# Fitting a minibinder to a bacterial DUF1203 protein

This site on a bacterial DUF1203 domain-containing protein poses a problem of mixed chemistry. Aromatic rings and prolines lie among charged side chains, so a binder must cover nonpolar surface without cutting polar groups off from water and leaving them unpaired. Every structure and binding effect described here is computed rather than measured.

Target sequence: MPLRYVPMSADDARRMREGEPDAYGNAPERQISDGSGVPCRHCLDYVEAGAPYLIFALRPFSSMQPYAETGPVFMHAEVCPAHDGKSLPPILVSRDNYLLRGYSDDERIVYGTGDVVARDDLETRAKELLARSDVAAVHVRSTRYNCYQCRIVGA

Starting binder sequence: MDEKYNLNKPYSEFTLKIKGPSGEIYSVIVQTFVDKGHILIGITVFNSEGKIVAYLYEELEGVKTAEQLKNKILERAEELIKIYDLGNKEDLRD

In silico complex, binder last:
């Protein structure tokens, strides 16, 4: 099955760029990238050296529900194009490994689906997880701090 | 019995204040998730200026009591703060 990579929506990106409160009610922080490892969650590419970016708390779930994990993400402060949803995002090929976790259609963790995979195995493992009838989405997280990177669904 | 560390609640969110080695006071937002025998925690550390400086999300192993949950949360939060506060204030998030 083909995969779709789901970035932060254009509406959410716009709200954060306008300084609206994040998932914990705080204004986004603005910094300047030094070019070393600032993964944007809207375009799913890195923020280049000298470009401004935002830091804020994101709850990457469609509704408020008691199991919705919330944590920090980075995003371009200036308008960037949404990732096209089809190509393997640059932020998903830059690390040696990633943590995948499967979620049901009501956004609950599907236990037993958590897996640390090498970057070359990421797409294959995501397809295996999404082939399960109880998995509607796969979240990709870093392995060092487990920060949310993007969501993967079947196209 | 501390209400924050109740293993019978499926979700809790609370803030801790923790003093780092430098004397700086950090605010730590903790999320706990308890579901079907699984326990997960999210720890977000804010410095005294209100900026997010560290984060960790972890499924806990071997936690069966409120005291064990509390001790594990404090251990993780204090470790993050110690590393950040002593480590030239380099952010622990990606």
């Amino acid at each position: 099955m083909p995969l779709r990579y789901v970035p932060m929506s254009a509406d959410d990106a716009r709200r954060m760029r306008e300084g609206e409160p994040d998932a914990y009610g705080n204004a986004p922080e603005r910094q300047i990238s030094d070019g070393s490892g600032v993964p944007c969650r809207h375009c799913l590419d890195y923020v280049e050296a000298g470009a401004p970016y935002l830091i804020f708390a994101l709850r990457p779930f469609s509704s408020m529900q008691p199991y919705a994990e919330t944590g920090p993400v980075f995003m371009h402060a200036e308008v960037c194009p949404a990732h096209d949803g089809k190509s393997l995002p640059p932020i998903l090929v830059s690390r040696d490994n990633y943590l995948l976790r499967g979620y049901s259609d009501d956004e609950r963790i599907v236990y037993g689906t958590g897996d640390v995979v090498a970057r070359d195995d990421l797409e294959t493992r995501a397809k295996e997880l999404l082939a399960r009838s109880d998995v509607a989405a796969v979240h990709v997280r870093s392995t060092r701090y487990n920060c949310y990177q993007c969501r993967i669904v079947g196209a | 019995m501390d209400e924050k560390y109740n293993l019978n609640k499926p979700y809790s969110e609370f803030t801790l204040k923790i003093k780092g080695p430098s004397g700086e006071i950090y605010s730590v937002i903790v999320q706990t998730f308890v579901d079907k025998g699984h326990i997960l925690i999210g720890i977000t550390v804010f410095n005294s200026e209100g900026k997010i400086v560290a984060y960790l999300y972890e499924e806990l192993e071997g936690v069966k009591t409120a005291e064990q949950l509390k001790n594990k949360i404090l251990e993780r939060a204090e470790e993050l703060i110690k590393i950040y506060d002593l480590g030239n204030k380099e952010d622990l998030r990606d």

The 94-residue minibinder meets the target with four strands and a C-terminal loop. Each round makes substitutions in the template, the best design so far, and is judged against it. Only a variant that comes out ahead replaces the template.

## Round 1: Asp35Ile

Binder Asp35, on strand 2, rests against target Tyr67 and Tyr111 and hydrogen-bonds to the latter. With isoleucine here, the variant is far inferior by the score. No reliable binding arrangement emerges, so new contacts cannot be read. Isoleucine's side chain cannot hydrogen-bond, which may account for part of the loss.

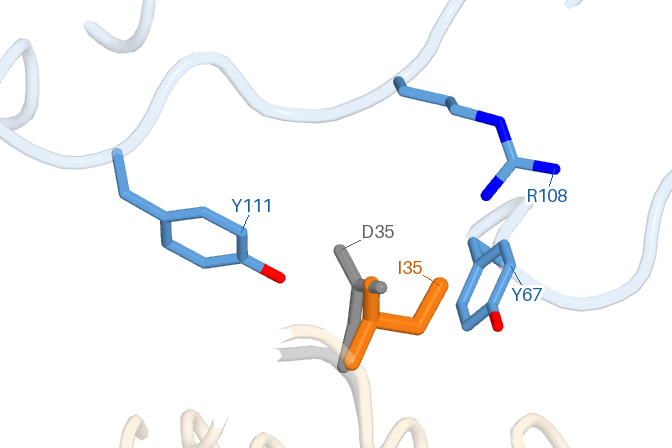
Asp35Ile is laid onto the earlier design's pose near target Tyr67, Arg108 and Tyr111, with the old side chain gray, the new one orange and target residues blue. These views use one predicted model apiece and draw its polar contacts as dashes; the discussion ignores those that don't recur across predictions.

## Round 2: Leu92Ile

In the binder's terminal loop, Leu92 lies against target Tyr145. The predicted effect of isoleucine is negative. It still touches Tyr145, so the contacts alone do not explain the result. Branching closer to the backbone may suit the loop or the ring less well.

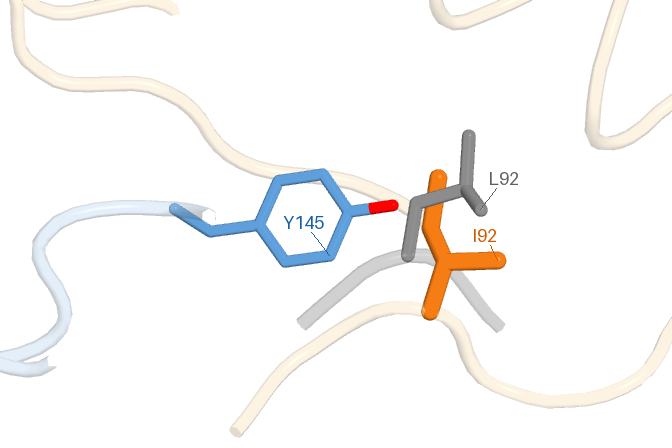
Leu92Ile is shown beside target Tyr145.

## Round 3: Gln31Tyr + Leu56Phe + Asp94Glu

Binder Gln31, on strand 2, hydrogen-bonds to target Thr70 and the backbone of Ala68 and Thr70, while Leu56, on strand 4, grazes target Tyr145. The binder's last residue, Asp94, forms a salt bridge with target Arg95, hydrogen-bonds to Ser142, lies against Tyr145 and makes backbone hydrogen bonds with Arg41 and Gln149.

The combination comes out far behind in the prediction, with no dependable placement on the target. A bulky ring at 31 or a longer acid at 94 could upset closely spaced hydrogen bonds, but no substitution can be blamed individually.

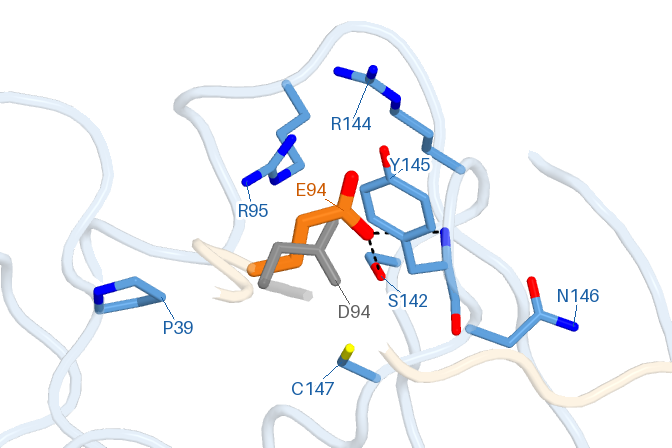
Asp94Glu appears among target residues including Arg95, Ser142 and Tyr145.

## Round 4: Arg93Leu

Arg93, in the binder's terminal loop, lies across target Ile55, Pro72 and Phe74. The leucine variant is far superior by the score and becomes the template.

Leu93 keeps the contacts with Pro72 and Phe74, and binder Tyr55 now also reaches target Asn146. Arginine's charged group is costly to strip of water, and this nonpolar patch offers it no partner. Leucine probably covers the patch without that cost.

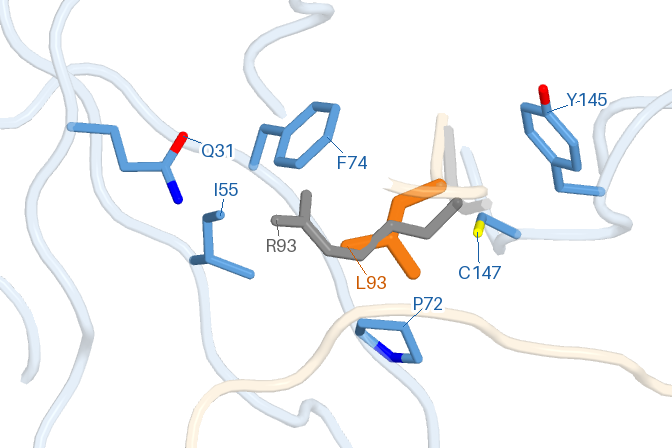
Arg93Leu is shown with target Ile55, Pro72 and Phe74.

## Round 5: Asp35Ile

In the current template, binder Asp35 touches target Tyr67 but lacks the hydrogen bond to Tyr111. Isoleucine comes out behind in the prediction. It keeps Tyr67 and adds target Ile109, so extra contact is no guarantee of improvement. Losses in both backgrounds suggest that this position prefers a small polar or acidic group, for reasons beyond one hydrogen bond.

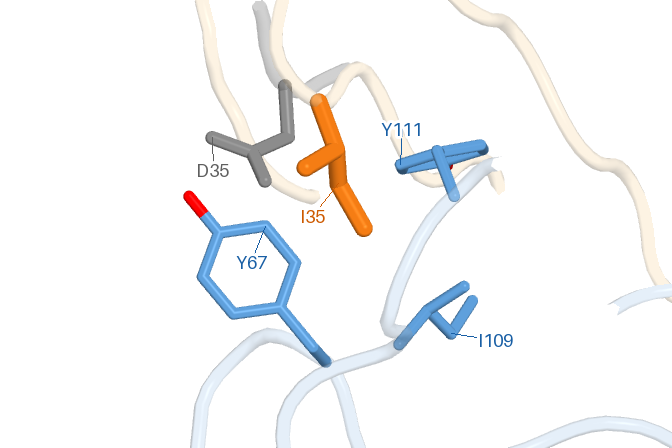
Asp35Ile is drawn with target Tyr67, Ile109 and Tyr111.

## Round 6: Phe33Tyr + Leu92Phe + Leu93Phe

Binder Phe33, on strand 2, covers the target loop from Pro66 to Glu69. Binder Leu92 meets target Tyr145, and its neighbor Leu93 meets target Pro72 and Phe74. Together the substitutions have a negative predicted effect.

Tyr33 adds hydrogen bonds to the target backbone at Ala68 and Glu69, Phe92 stays on Tyr145, and Phe93 adds target Ile55. Other hydrogen bonds appear, but binder Leu40 loses target Ile109 and binder Tyr57 loses target Arg141. The larger side chains may collectively shift how the sheet sits.

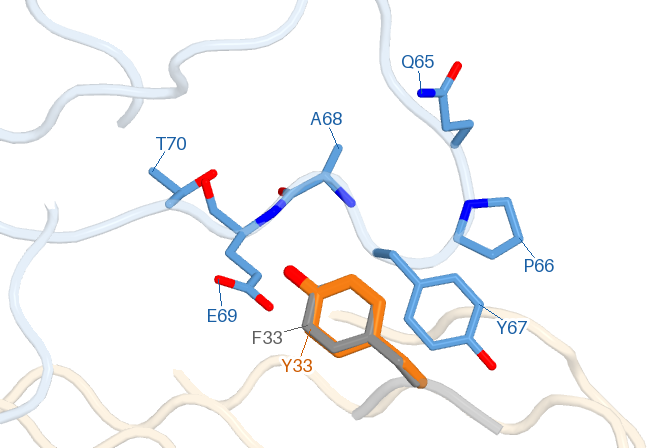
Phe33Tyr is shown beside target residues Gln65 through Thr70.

## Round 7: Asp35Ile + Leu93Tyr + Asp94Trp

Binder Asp35 touches target Tyr67, Leu93 covers the target's Pro72 and Phe74, and Asp94 holds the polar network around target Arg95. By the score this variant is greatly inferior, and its position on the target is uncertain. Tryptophan cannot form the salt bridge, a plausible cause, although Asp35Ile is already unfavorable alone.

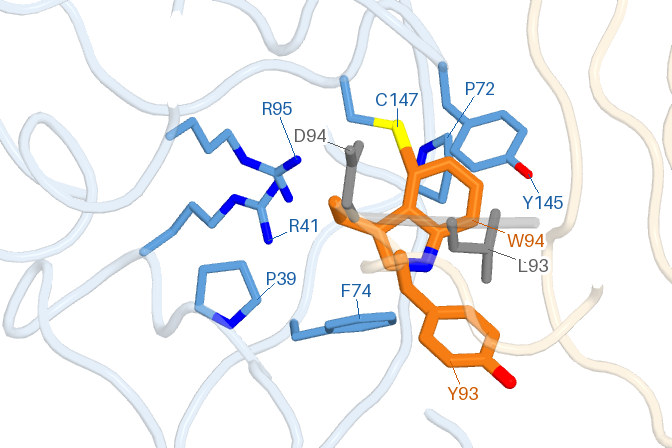
Asp94Trp and Leu93Tyr appear with target Arg41, Pro72, Phe74, Arg95 and Tyr145.

## Round 8: Pro10Phe + Thr44Tyr + Leu93Val

Pro10, in a binder loop, has no lasting target contact in this template. Thr44, on binder strand 3, brushes target Tyr24, Thr70 and Pro72, while binder Leu93 sits on the nonpolar patch. The predicted effect is strongly negative, and no trustworthy complex results. Valine may be too short for the patch, or the new rings may crowd their surroundings.

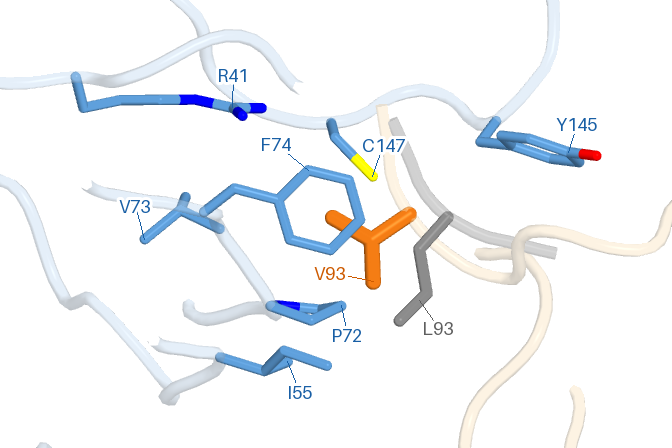
Leu93Val is shown near target Ile55, Pro72 and Phe74.

## Round 9: Glu13Ile + Glu59Lys + Leu93His

On the binder, Glu13 of strand 1 skims target Tyr24, Glu59 of strand 4 has no regular target partner, and Leu93 contacts target Pro72 and Phe74. The variant falls far behind in the prediction and finds no convincing placement. Polar histidine may suit the patch poorly, though the two glutamate replacements also change the binder's charge considerably.

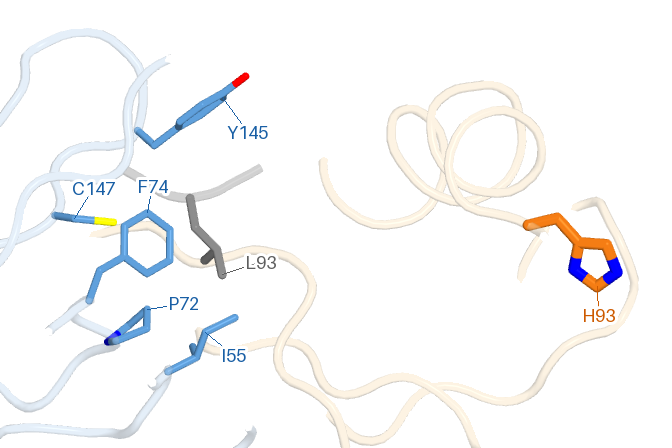
Leu93His is laid onto the earlier design's pose near target Ile55, Pro72 and Phe74.

## Round 10: Tyr57Trp

Binder Tyr57, on strand 4, leans on target Glu69 and Arg141. Tryptophan is about level by the score, so the template stays. Trp57 contacts target Arg101 and hydrogen-bonds to Glu69, while binder Tyr55 loses its own bond to that glutamate. The gain and loss may simply cancel.

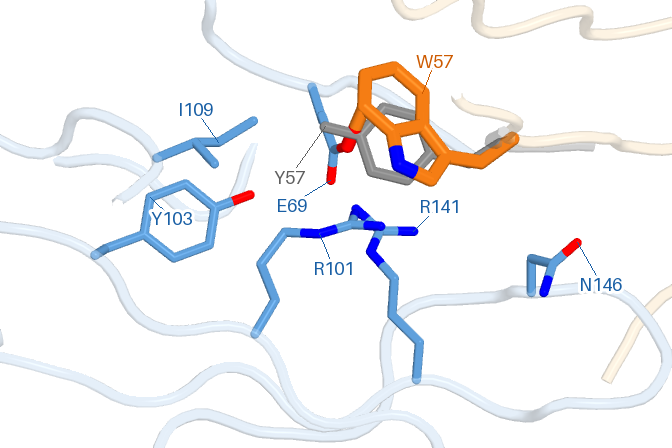
Tyr57Trp is drawn with target Glu69, Arg101 and Arg141.

## Round 11: Leu92Asn

Binder Leu92, the loop residue against target Tyr145, becomes a polar residue of similar size. The result is inferior by the score. Asn92 still reaches the ring, but an amide probably gains less from burial there than a hydrocarbon does.

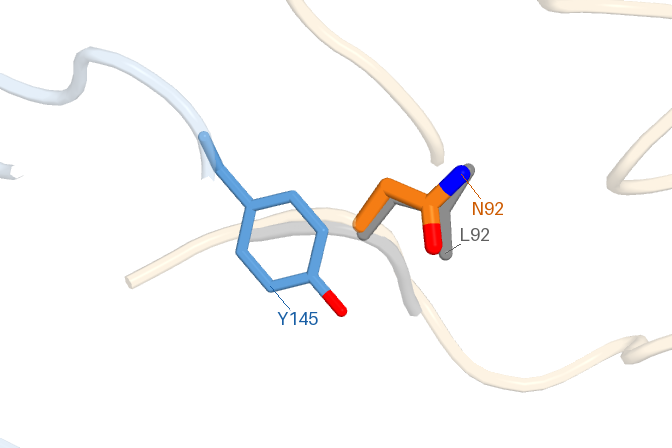
Leu92Asn appears next to target Tyr145.

## Round 12: Gly42Ser + Leu56Val + Asp91Tyr

Binder Gly42, on strand 3, makes no consistent target contact. Binder Leu56 only brushes target Tyr145 and Asn146, and Asp91, in the terminal loop, scarcely reaches target Gln31 and Ile55. This variant comes out ahead in the prediction, and all three substitutions enter the template.

Tyr91 lies against target Glu29 and Ile55 and hydrogen-bonds to Glu29, whereas Ser42 and Val56 make only glancing contacts. Binder Leu40 gains target Tyr111, and binder Tyr55 loses target Asn146. Replacing an acid near Glu29 with a ring that can donate a hydrogen bond is an attractive explanation, but its share is not isolated.

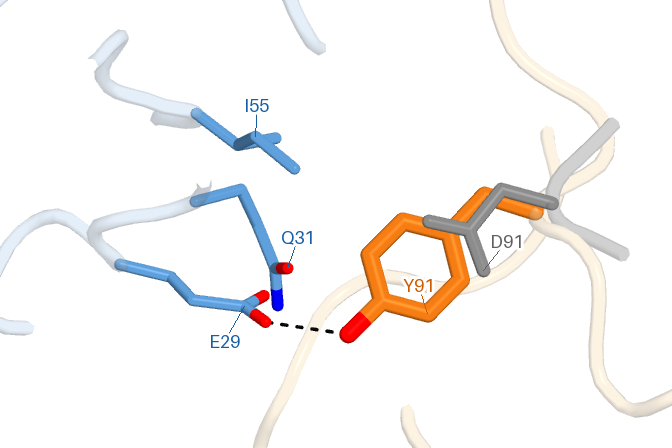
Asp91Tyr is shown with target Glu29, Gln31 and Ile55.

## Round 13: Val56Ile + Tyr57Val + Glu58Lys

Along binder strand 4, Val56 grazes target Tyr145, Tyr57 contacts target Glu69 and Arg141, and Glu58 skims target Asn146. The predicted effect is roughly neutral, leaving the template unchanged.

Ile56 settles against Tyr145, Val57 meets Asn146, and Lys58 finds no steady partner. Elsewhere, binder Asp35 gains a hydrogen bond to target Tyr111, while binder Gln31 and Tyr55 lose theirs to target Ala68 and Glu69, respectively. The trades appear to balance.

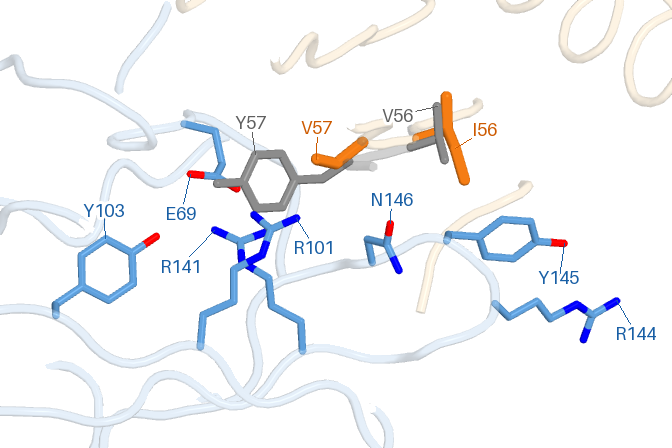
Tyr57Val and Val56Ile appear with target Glu69, Arg141, Tyr145 and Asn146.

## Round 14: Tyr11Asp + Glu58Leu + Leu92Val

Binder Tyr11, on strand 1, rests on target Pro66. Binder Glu58 lightly touches target Asn146, and binder Leu92 lies against target Tyr145. The score places this variant as far inferior.

Asp11 hardly reaches Pro66, Leu58 has no stable contact, and Val92 stays on Tyr145. Although hydrogen bonds form elsewhere, binder Gln31 loses those to target Ala68 and Thr70. Removing the ring from Pro66 may loosen the hold on that whole target loop, and valine may share isoleucine's drawback at 92.

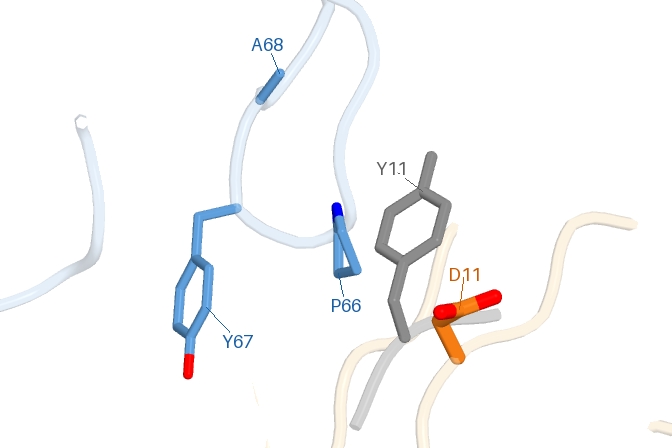
Tyr11Asp is shown beside target Pro66, Tyr67 and Ala68.

## Round 15: His38Gln + Val56Ile + Leu93Phe

Binder His38, on strand 3, touches target Tyr111, while Val56 brushes target Tyr145 and Leu93 covers target Pro72 and Phe74. The prediction puts the variant about even with the template, which is retained.

Gln38 keeps Tyr111, Ile56 meets Tyr145 more fully, and Phe93 adds target Ile55. Among other shifts, binder Tyr55 loses its bond to target Glu69. Position 93 seems able to accept a larger nonpolar group, at least in this company.

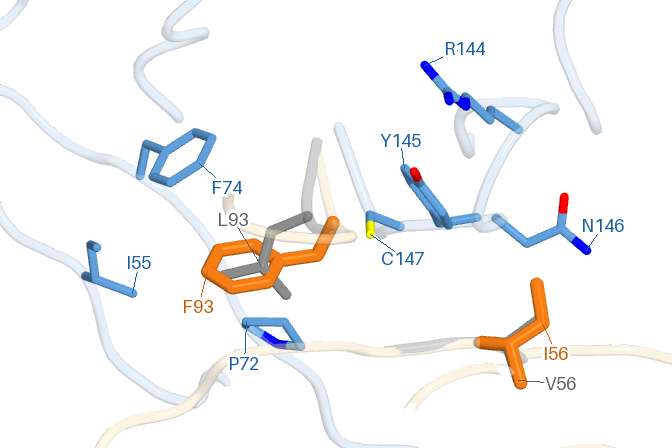
Leu93Phe and Val56Ile are drawn with target Ile55, Pro72, Phe74 and Tyr145.

## Round 16: Phe46Asp

Binder Phe46, on strand 3, makes only faint contact with target Tyr24 and Asn26. Aspartate has a negative predicted effect. It just reaches Asn26, and binder Tyr55 gains target Asn146, changes that hardly explain the loss. Aspartate is generally a poor strand former and may unsettle the binder's own sheet.

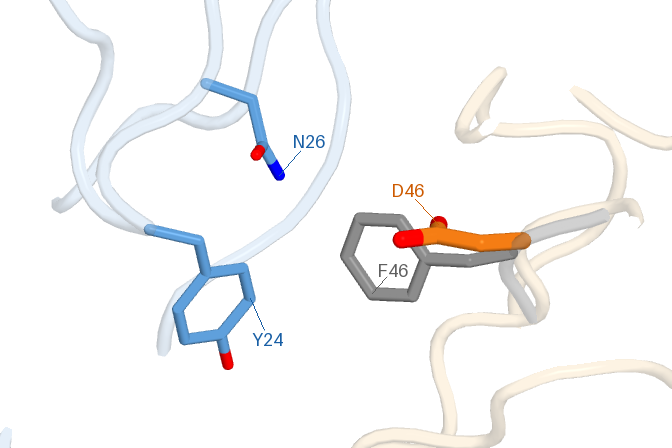
Phe46Asp appears near target Tyr24 and Asn26.

## Round 17: His38Gln + Tyr57Leu + Tyr91Glu

Binder His38 contacts target Tyr111, and binder Tyr57 contacts target Glu69 and Arg141. Binder Tyr91 lies on target Ile55 and hydrogen-bonds to Glu29. The variant is about equal by the score and is not carried forward.

Gln38 and Leu57 keep their predecessors' partners, and Leu57 adds a backbone hydrogen bond with target Asn146. Binder Tyr55 switches its hydrogen bond from target Glu69 to Arg141. Glu91 bonds to target Gln31 but sits near the like charge of Glu29. New bonds may offset that repulsion, and the tie cautions against crediting round 12 to Tyr91 alone.

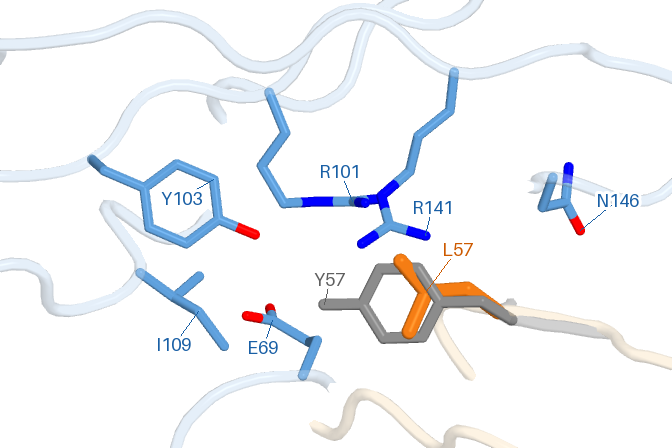
Tyr57Leu is shown with target Glu69, Arg141 and Asn146.

## The best design

The round 12 template ranks highest, carrying Gly42Ser + Leu56Val + Asp91Tyr + Arg93Leu. It is far superior to the start by the score, and its interface is predicted with confidence.

Final sequence: MDEKYNLNKPYSEFTLKIKGPSGEIYSVIVQTFVDKGHILISITVFNSEGKIVAYVYEELEGVKTAEQLKNKILERAEELIKIYDLGNKEYLLD

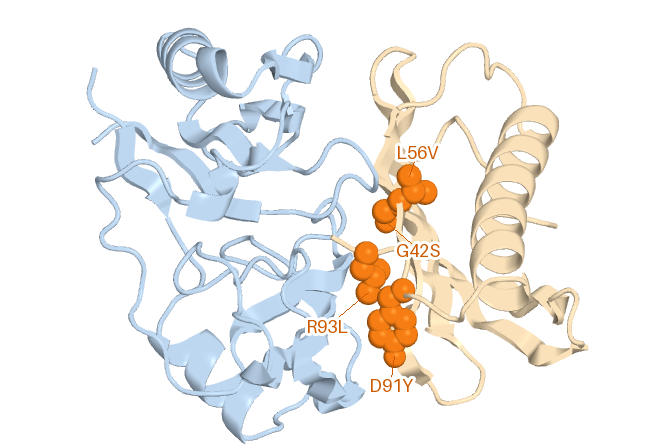
The whole final complex shows the target in pale blue and the binder in pale orange, with side chains that differ from the start as orange spheres.

## What this target wants from a binder

The predictions favor a terminal loop with nonpolar side chains followed by an acid. The clearest evidence is for leucine over arginine at binder position 93, against target Pro72 and Phe74. Phenylalanine is tolerated there in one combination, while tyrosine, valine and histidine appear only in combinations that fall far behind. At 92, against target Tyr145, leucine is preferred to isoleucine or asparagine. Binder Asp94, paired with target Arg95, looks worth preserving, although it is never changed alone.

On the binder's sheet, the predictions favor keeping Asp35 near target Tyr111 and Phe46 on strand 3. Less directly, they support binder Tyr11, Gln31 and Phe33, which offer rings and hydrogen bonds to the target loop from Pro66 to Thr70. Binder Ser42, Val56 and Tyr91 are favored as a set, while positions 38 and 57 appear more permissive.

The changes to avoid are those that put charge on the nonpolar patch, isoleucine at 35 or aspartate at 46. Added contacts alone are a poor guide, since several variants gain them without any improvement in predicted binding.